# Fitting a nanobody to a helical face of a glutaredoxin family protein

A protein surface that mixes greasy and charged side chains poses a double problem. A binder must cover the nonpolar atoms closely, yet offer a partner to any polar group it cuts off from water. The target here, a glutaredoxin family protein from a Chloroflexota bacterium, presented such a mixture on a largely helical face, and the binder was a nanobody. All structures and outcomes here are computational, resting on predicted interface scores rather than measured affinities.

Target sequence: MRVLLYSKADCHLCDAFHFELLDLQSELGFAYEKRHLQENDALFAQFDGYFPVVDIETDEHIRLTSPTSQRQLRARIRQSAVLSAPAQTL

Starting nanobody: QVQLQESGGGLVQAGGSLRLSCAASERTSNLRTVGWFRQAPGREREFLAQIYWYDGSAYYAESVKDRTTISRDNAKNTVYLEMNNLNADDTGIYFCAALATSPSGPPGDDLYWGQGTQVTVSS

The two are predicted to dock like this:
């Protein structure tokens, strides 16, 4: 499982999400990367108005965009971590 | 490395207020953001508020924004959390957290936690 946060300058919710994802990573052990987008990045124009954007990469690809609450973020990350865990049940 | 020390916890009556302090060491790290979390027994850790170090701007979780204030004292390198109109659901361990750049580590922010301070709201 891999998680990617797209952030921009002066995005308070992006930084709150970063806190949450670092905390969750310490618990769940997923690969995590934060990408800061500049205004001249092609993805910035695509994501403008939707920051923070979170990609959750498992066998499925889930993209979370605004509005997503911090509670919803944690729930989706935990759900995806359970579904992507190695087969531990019979 | 950033070291965080919380203070100001204890017993508070319902309807009352609390003021927590978080003193941050700045010897080897550049603070970017300092925030507050809490954890009630049997619940997940919950984000409350954060303050940016460079300009003092604040962000609050929707659930508490109408009764919570985060502030800082740059001279003391200290962040404060004030919360009013407390109820039993506000009982828990309150943690200070910081995002800081590591001068000797990989690029990006490192996460630092305080040890937490207990807040208990009695009826």
């Amino acid at each position: 499982m891999r998680v990617l946060l797209y952030s921009k300058a002066d995005c308070h919710l992006c930084d709150a999400f970063h806190f949450e994802l670092l905390d969750l990573q310490s618990e769940l052990g997923f690969a995590y990367e934060k990408r800061h987008l500049q205004e001249n990045d092609a993805l910035f124009a695509q994501f403008d108005g939707y920051f923070p954007v979170v990609d959750i990469e498992t066998d499925e690809h889930i993209r979370l965009t605004s509005p997503t609450s911090q509670r919803q973020l944690r729930a989706r990350i935990r759900q995806s971590a359970v579904l992507s865990a190695p087969a531990q049940t019979l | 490395q950033v070291q965080l020390q919380e203070s100001g916890g204890g017993l508070v009556q319902a309807g009352g207020s609390l003021r927590l302090s978080c003193a941050a060491s700045e010897r080897t790290s550049n603070l970017r953001t300092v925030g507050w979390f809490r954890q009630a027994p049997g619940r997940e850790r919950e984000f409350l508020a954060q303050i940016y170090w460079y300009d003092g701007s604040a962000y609050y979780a929707e659930s508490v924004k109408d009764r919570t204030t985060i502030s800082r004292d740059n001279a003391k390198n200290t962040v404060y959390l004030e919360m009013n109109n407390l109820n039993a659901d506000d009982t828990g361990i309150y943690f200070c957290a910081a995002l800081a750049t590591s001068p000797s580590g990989p690029p990006g922010d490192d996460l630092y936690w305080g040890q937490g301070t207990q807040v208990t709201v009695s009826s």

Residues are numbered sequentially along each chain, without an antibody numbering scheme. In the starting model, the nanobody's three variable loops (CDR1, CDR2 and CDR3) and part of its framework met the target mainly along the helix running from His12 to Asp23. Every mutation was made in the nanobody, and each trial was compared with the working design, the best found up to that point.

## Trial 1: glutamate in place of Arg32, threonine in place of Gln50

Glutamate at 32 in CDR1 and threonine at 50 in CDR2 left the score essentially level. Arg32 had formed a salt bridge with target Asp15 while sitting near the like charge of target Lys34; glutamate made no lasting contact. Gln50 had hydrogen-bonded to the target's His12 backbone and touched its Ala16, whereas threonine lay against its Phe19.

Elsewhere, the binder's Gly108 backbone gained a hydrogen bond to target His18, and its Arg45 lost a salt bridge to target Asp23. Gains and losses may have cancelled. Neither mutation was kept.

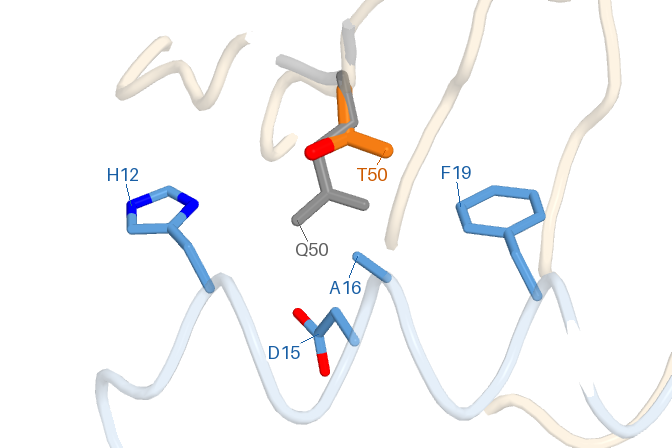
Threonine in place of Gln50 near target His12, Asp15, Ala16 and Phe19, with the old side chain gray, the new one orange and target residues blue. Each close-up shows one of several predicted models, with close polar atoms joined by dashes; the description keeps to bonds found in a majority of the models.

## Trial 2: phenylalanine in place of Leu111

Phenylalanine at this CDR3 position was inferior by the score. Leucine had rested against target Phe19, Leu22 and Asp23, and the variant could not be placed reliably on the target. Both side chains are hydrophobic, so the larger, rigid ring may simply have fitted badly. Leu111 stayed.

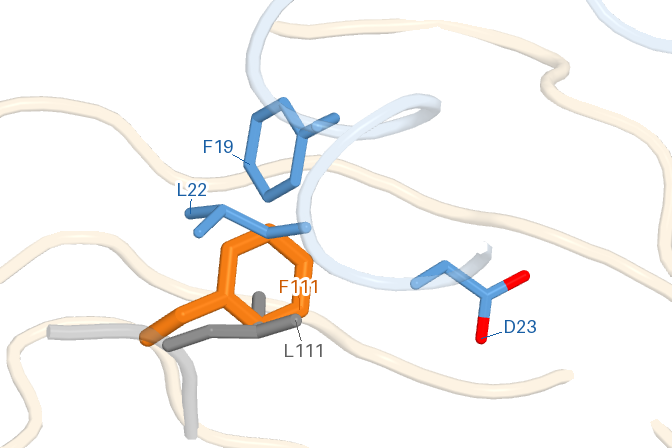
Phenylalanine in place of Leu111, overlaid on the earlier pose beside target Phe19, Leu22 and Asp23.

## Trial 3: threonine in place of Asp109

The calculation disfavored threonine at 109, also in CDR3. Aspartate had touched target His18 and hydrogen-bonded to it; without it, no dependable arrangement emerged. A carboxylate is a strong acceptor for a histidine NH, and a shorter, neutral hydroxyl side chain was probably a poor substitute. Asp109 was retained.

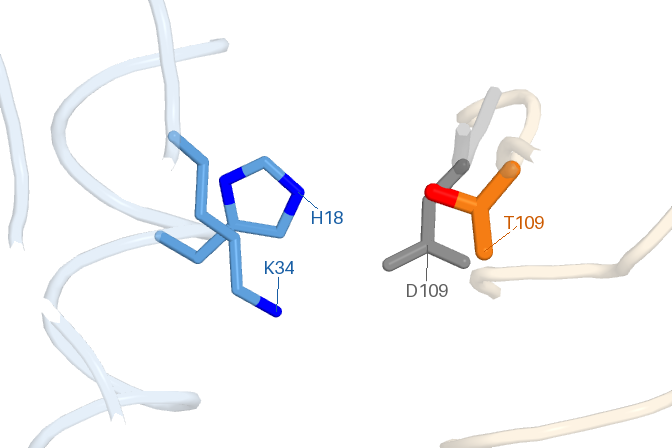
Threonine in place of Asp109, set on the earlier pose with target His18 and Lys34.

## Trial 4: tyrosine in place of Leu111

With tyrosine at 111, the modelled interface deteriorated sharply, and the mutation was dropped. No trustworthy contacts replaced leucine's packing on target Phe19, Leu22 and Asp23. Tyrosine brings phenylalanine's bulk plus a hydroxyl, which may have been hard to accommodate beside the two nonpolar residues.

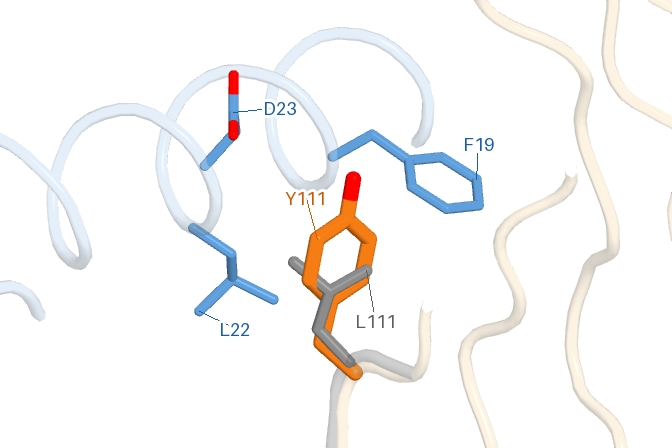
Tyrosine in place of Leu111, superimposed on the earlier pose near target Phe19, Leu22 and Asp23.

## Trial 5: glycine in place of Asp109

Glycine at 109 was far inferior by the score and was discarded. The binding geometry became uncertain. Glycine has no side chain to offer target His18, and its flexibility may also have loosened CDR3.

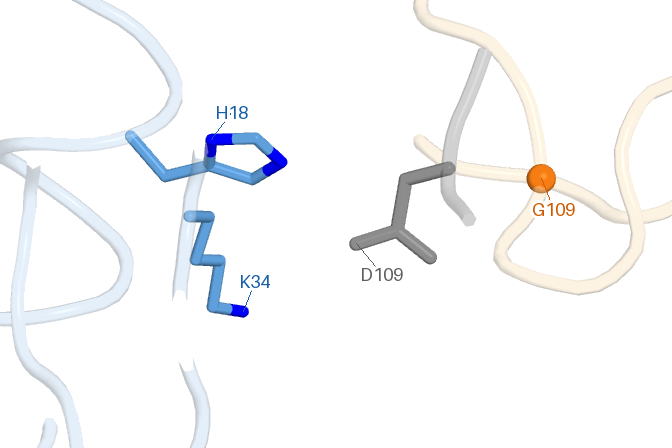
Glycine in place of Asp109, overlaid on the earlier pose with target His18 and Lys34.

## Trial 6: aspartate in place of Tyr52, tyrosine in place of Leu111

Aspartate at 52 in CDR2, combined with tyrosine at 111, was disfavored and not adopted. Tyr52 had covered target His12 and Asp15 and hydrogen-bonded to the latter, so aspartate risked bringing two negative charges together. However, no reliable complex was obtained, and tyrosine at 111 had already done badly alone, leaving aspartate's share unclear.

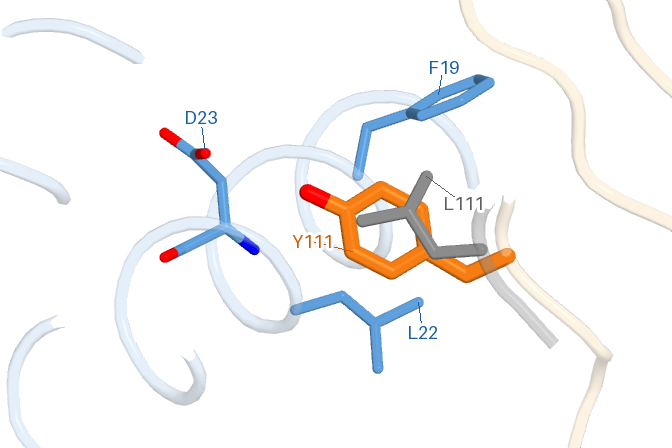
Tyrosine in place of Leu111, shown with target Phe19, Leu22 and Asp23.

## Trial 7: serine in place of Asp109

Serine at 109 caused a large deterioration in the modelled interface, and the variant found no convincing position on the target. Like threonine, serine can form hydrogen bonds, so polarity alone seemed insufficient opposite target His18. Aspartate, whose charge or reach probably mattered, remained.

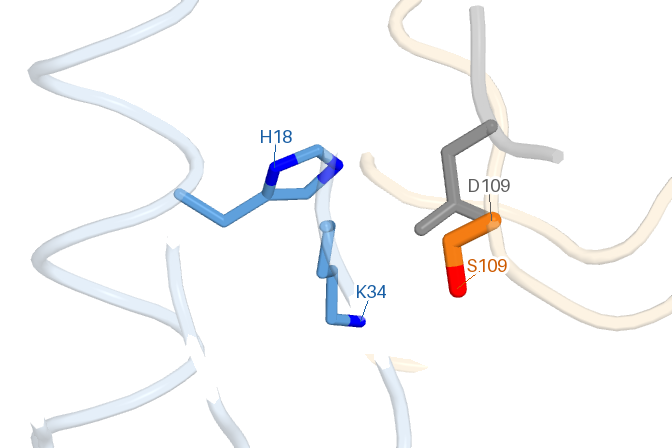
Serine in place of Asp109, beside target His18 and Lys34.

## Trial 8: lysine in place of Arg32, arginine in place of Tyr54

Lysine at 32 and arginine at 54, in CDR2, were together inferior by the score. Lysine preserved the charge that had paired with target Asp15, though with different hydrogen-bonding geometry, and Tyr54 had made no persistent contact. With the variant's placement uncertain, the contacts did not explain the decline. Both mutations were set aside.

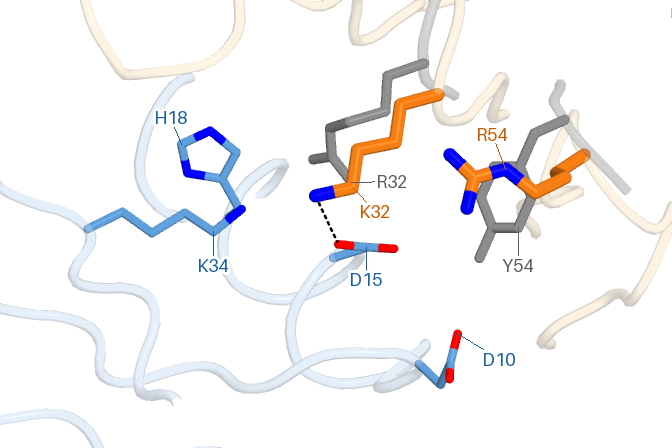
Lysine in place of Arg32 and arginine in place of Tyr54, with target Asp10, Asp15, His18 and Lys34.

## Trial 9: alanine in place of Leu111

Alanine at 111 made no appreciable difference to the score. The nanobody, however, sat differently on the target: alanine touched target Ala16, instead of leucine's partners Phe19, Leu22 and Asp23. The tie therefore did not show that leucine was dispensable in the original arrangement, and the working design kept it.

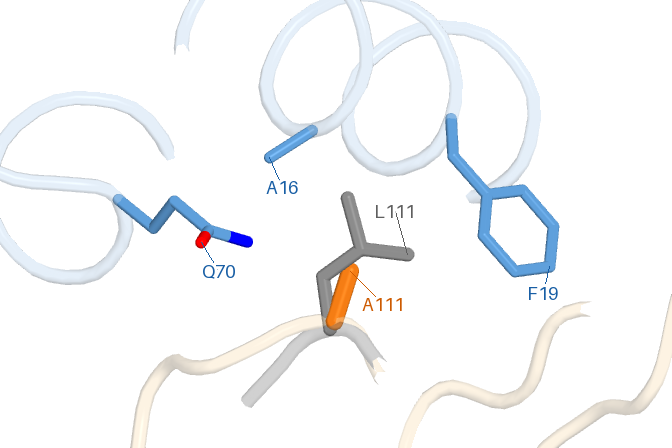
Alanine in place of Leu111, with the old binder laid onto the new pose near target Ala16, Phe19 and Gln70.

## Trial 10: arginine in place of Gln50, tyrosine in place of Ala58

The calculation strongly disfavored arginine at 50 with tyrosine at 58, both in CDR2. Gln50 had bonded to the target's His12 backbone and touched its Ala16, while Ala58 had only grazed that histidine. Either larger side chain could have crowded the helix, but no dependable model showed whether one did. Neither was carried forward.

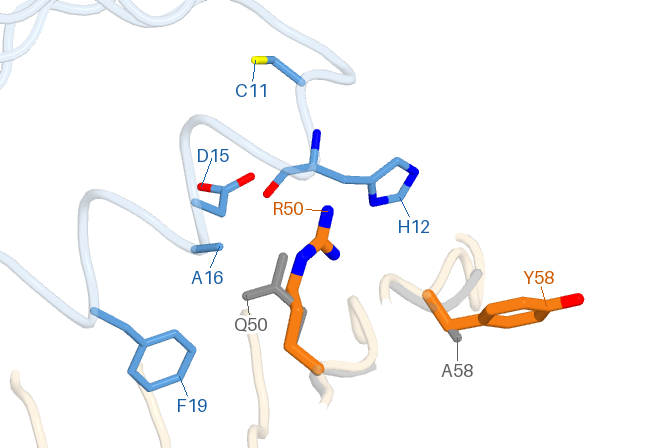
Arginine in place of Gln50 and tyrosine in place of Ala58, on the earlier pose with target Cys11, His12, Asp15, Ala16 and Phe19.

## Trial 11: tyrosine in place of Thr33, threonine in place of Tyr59

Tyrosine at 33 in CDR1 and threonine at 59 in CDR2 proved much inferior by the score, and both were dropped. Thr33 had touched target Phe19, and Tyr59 had spread across target His12, Leu13 and Ala16. The variant's position was unresolved. Adding a rigid ring at one site, removing one at the other, or both could have spoiled the fit.

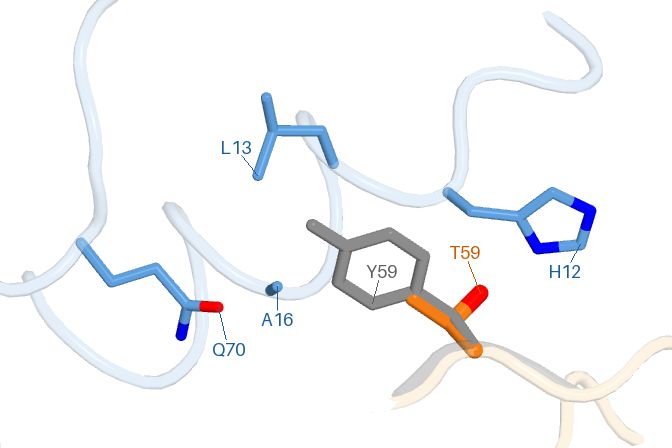
Threonine in place of Tyr59, overlaid on the earlier pose near target His12, Leu13, Ala16 and Gln70.

## Trial 12: isoleucine in place of Leu111

The modelled interface deteriorated with isoleucine at 111, and no clear binding arrangement remained. Isoleucine matches leucine in size and greasiness but branches closer to the backbone. Together with the aromatic variants, this suggested that packing on target Phe19 and Leu22 depended on shape. Leucine was kept.

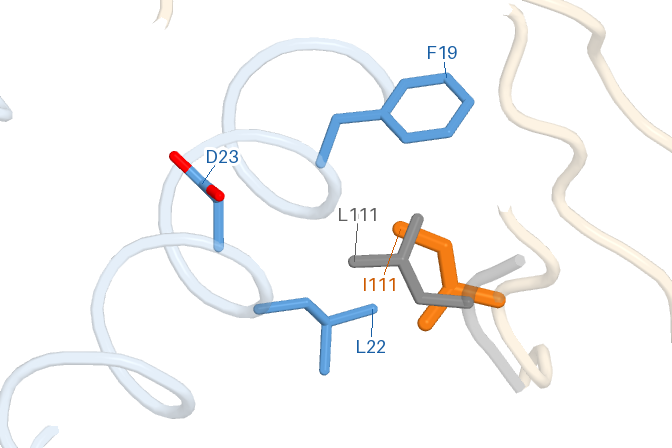
Isoleucine in place of Leu111, with target Phe19, Leu22 and Asp23.

## Trial 13: asparagine in place of Tyr59

Asparagine at 59 was disfavored and left behind. The variant could not be positioned with confidence. A small polar amide probably could not replace the broad ring that had covered target His12, Leu13 and Ala16.

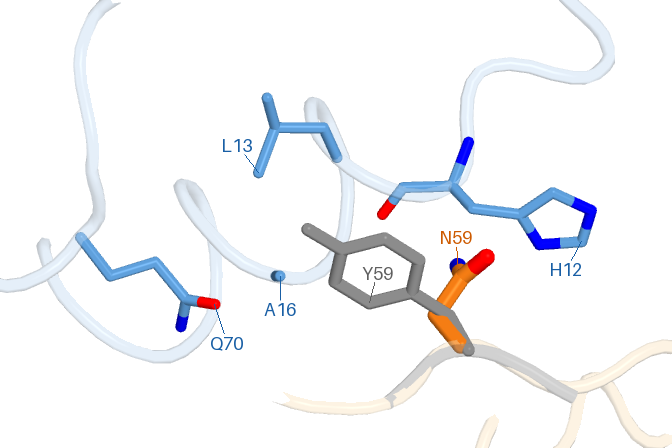
Asparagine in place of Tyr59, set on the earlier pose beside target His12, Leu13, Ala16 and Gln70.

## Trial 14: glutamate in place of Ala97

Glutamate at 97, at the base of CDR3, was heavily disfavored. Alanine's methyl group had touched target Phe19, and the variant gave no credible complex. Pressing a larger, charged side chain against that ring would likely cost both space and hydration. Ala97 stayed.

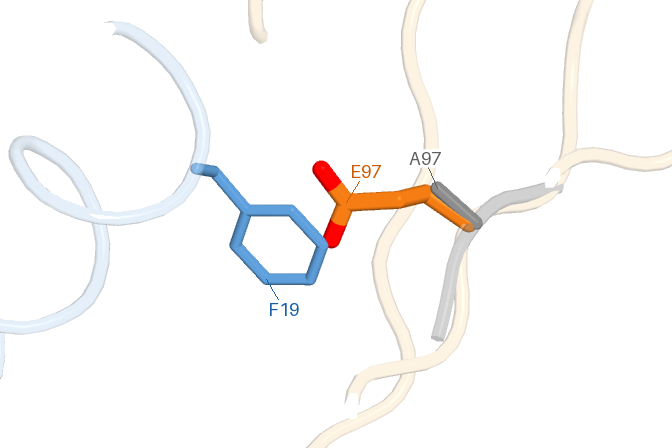
Glutamate in place of Ala97, superimposed on the earlier pose with target Phe19.

## Trial 15: isoleucine in place of Leu31, methionine in place of Thr33

With isoleucine at 31 and methionine at 33, both in CDR1, the modelled interface improved greatly. Neither residue at 31 held a steady contact with the target. At 33, threonine had touched only target Phe19, whereas methionine reached target Asp15 as well.

Methionine's long, flexible side chain can mould itself along a helix, which offered a plausible explanation. Isoleucine might still have helped by shaping the loop, and neither mutation was tested alone. Both entered the working design.

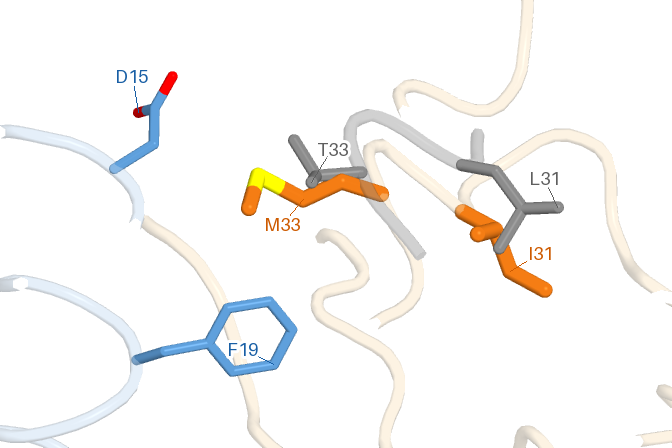
Methionine in place of Thr33 and isoleucine in place of Leu31, with target Asp15 and Phe19.

## Trial 16: threonine in place of Asp109, alongside Ile31 and Met33

In the new working design, threonine at 109 was far inferior by the score. Aspartate had still been hydrogen-bonded to target His18, and replacing it again left the complex ill-defined. The altered CDR1 apparently could not compensate, so Asp109 remained.

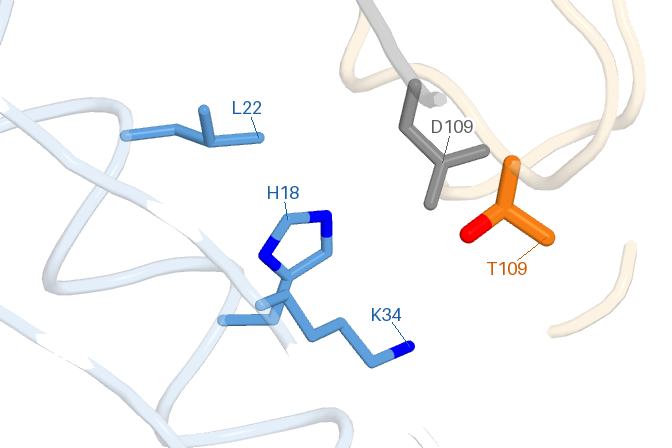
Threonine in place of Asp109, near target His18, Leu22 and Lys34.

## Trial 17: threonine in place of Pro107

The calculation favored threonine at 107 in CDR3. Proline had made no sustained contact, but threonine lay against target Leu22 and Tyr32, the latter on a strand beside the helix. The binder's Leu99 also gained contact with target Leu22, and its Gln50 with target Asp15.

Removing proline's backbone constraint may have let the loop settle against the target, with threonine supplying extra packing. The mutation joined the working design.

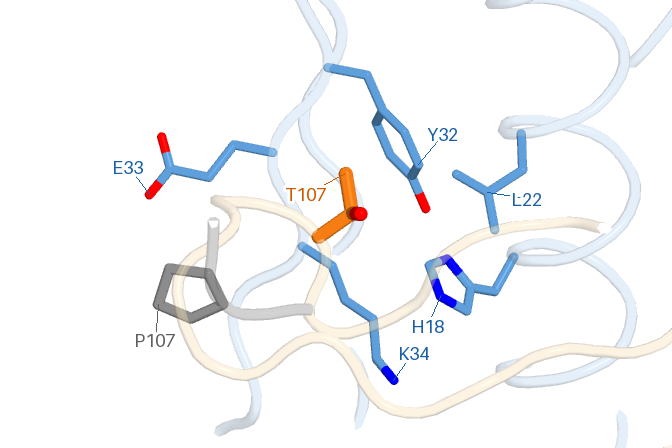
Threonine in place of Pro107, with the old binder laid onto the new pose near target His18, Leu22, Tyr32, Glu33 and Lys34.

## Trial 18: serine in place of Thr107

Serine at 107 was about equal to threonine by the score. Lacking threonine's methyl group, it kept the contact with target Tyr32 but lost the one with target Leu22. That second contact therefore seemed to contribute little, consistent with loop freedom or the Tyr32 contact explaining the previous gain. Threonine was retained.

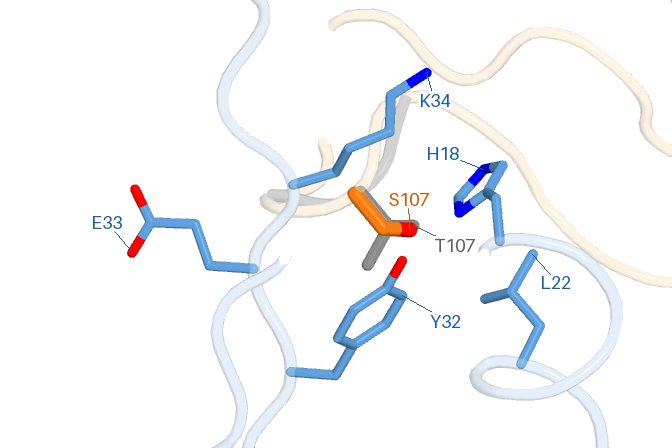
Serine in place of Thr107, with target His18, Leu22, Tyr32, Glu33 and Lys34.

## The resulting design

The best design overall came from trial 17 and carried Ile31, Met33 and Thr107. It was far superior to the starting nanobody by the score, and its interface was predicted with confidence.

Final nanobody: QVQLQESGGGLVQAGGSLRLSCAASERTSNIRMVGWFRQAPGREREFLAQIYWYDGSAYYAESVKDRTTISRDNAKNTVYLEMNNLNADDTGIYFCAALATSPSGPTGDDLYWGQGTQVTVSS

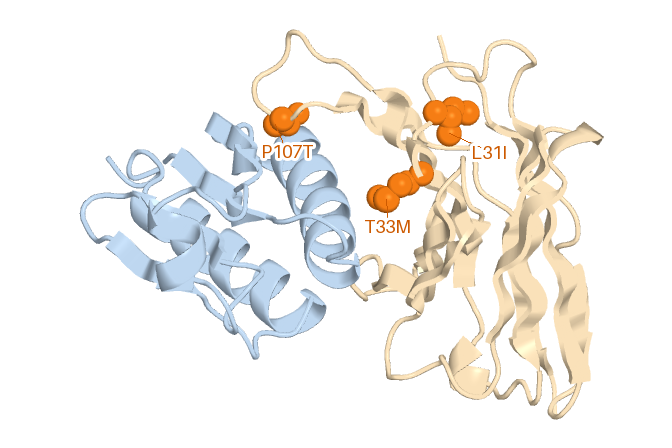
The whole final complex, with the target pale blue, the binder pale orange and side chains that differ from the start as orange spheres.

## What this target wants from a binder

The predictions favored closely fitted, largely nonpolar cover for target Phe19 and Leu22, supplied by the binder's Met33, Phe37, Leu99 and Leu111. Methionine at 33 was favored in company with Ile31. At 107, a small hydroxyl-bearing residue reached target Tyr32, and in the final model neighboring Pro106 formed a backbone hydrogen bond with target Lys34.

The clearest polar preference was for aspartate at 109, facing target His18. Toward the start of the helix, the predictions favored keeping the ring of Tyr59 over target His12, Leu13 and Ala16, with Gln50 and Tyr52 providing hydrogen bonds nearby. Salt bridges joined the binder's Arg32 to target Asp15, Arg45 to target Asp23, and Glu44 to target Arg74 and Arg78, although none was tested in isolation.

By these calculations, the substitutions to avoid were aromatic rings or isoleucine at 111, small neutral residues at 109, a small polar residue at 59, and glutamate at 97 against target Phe19.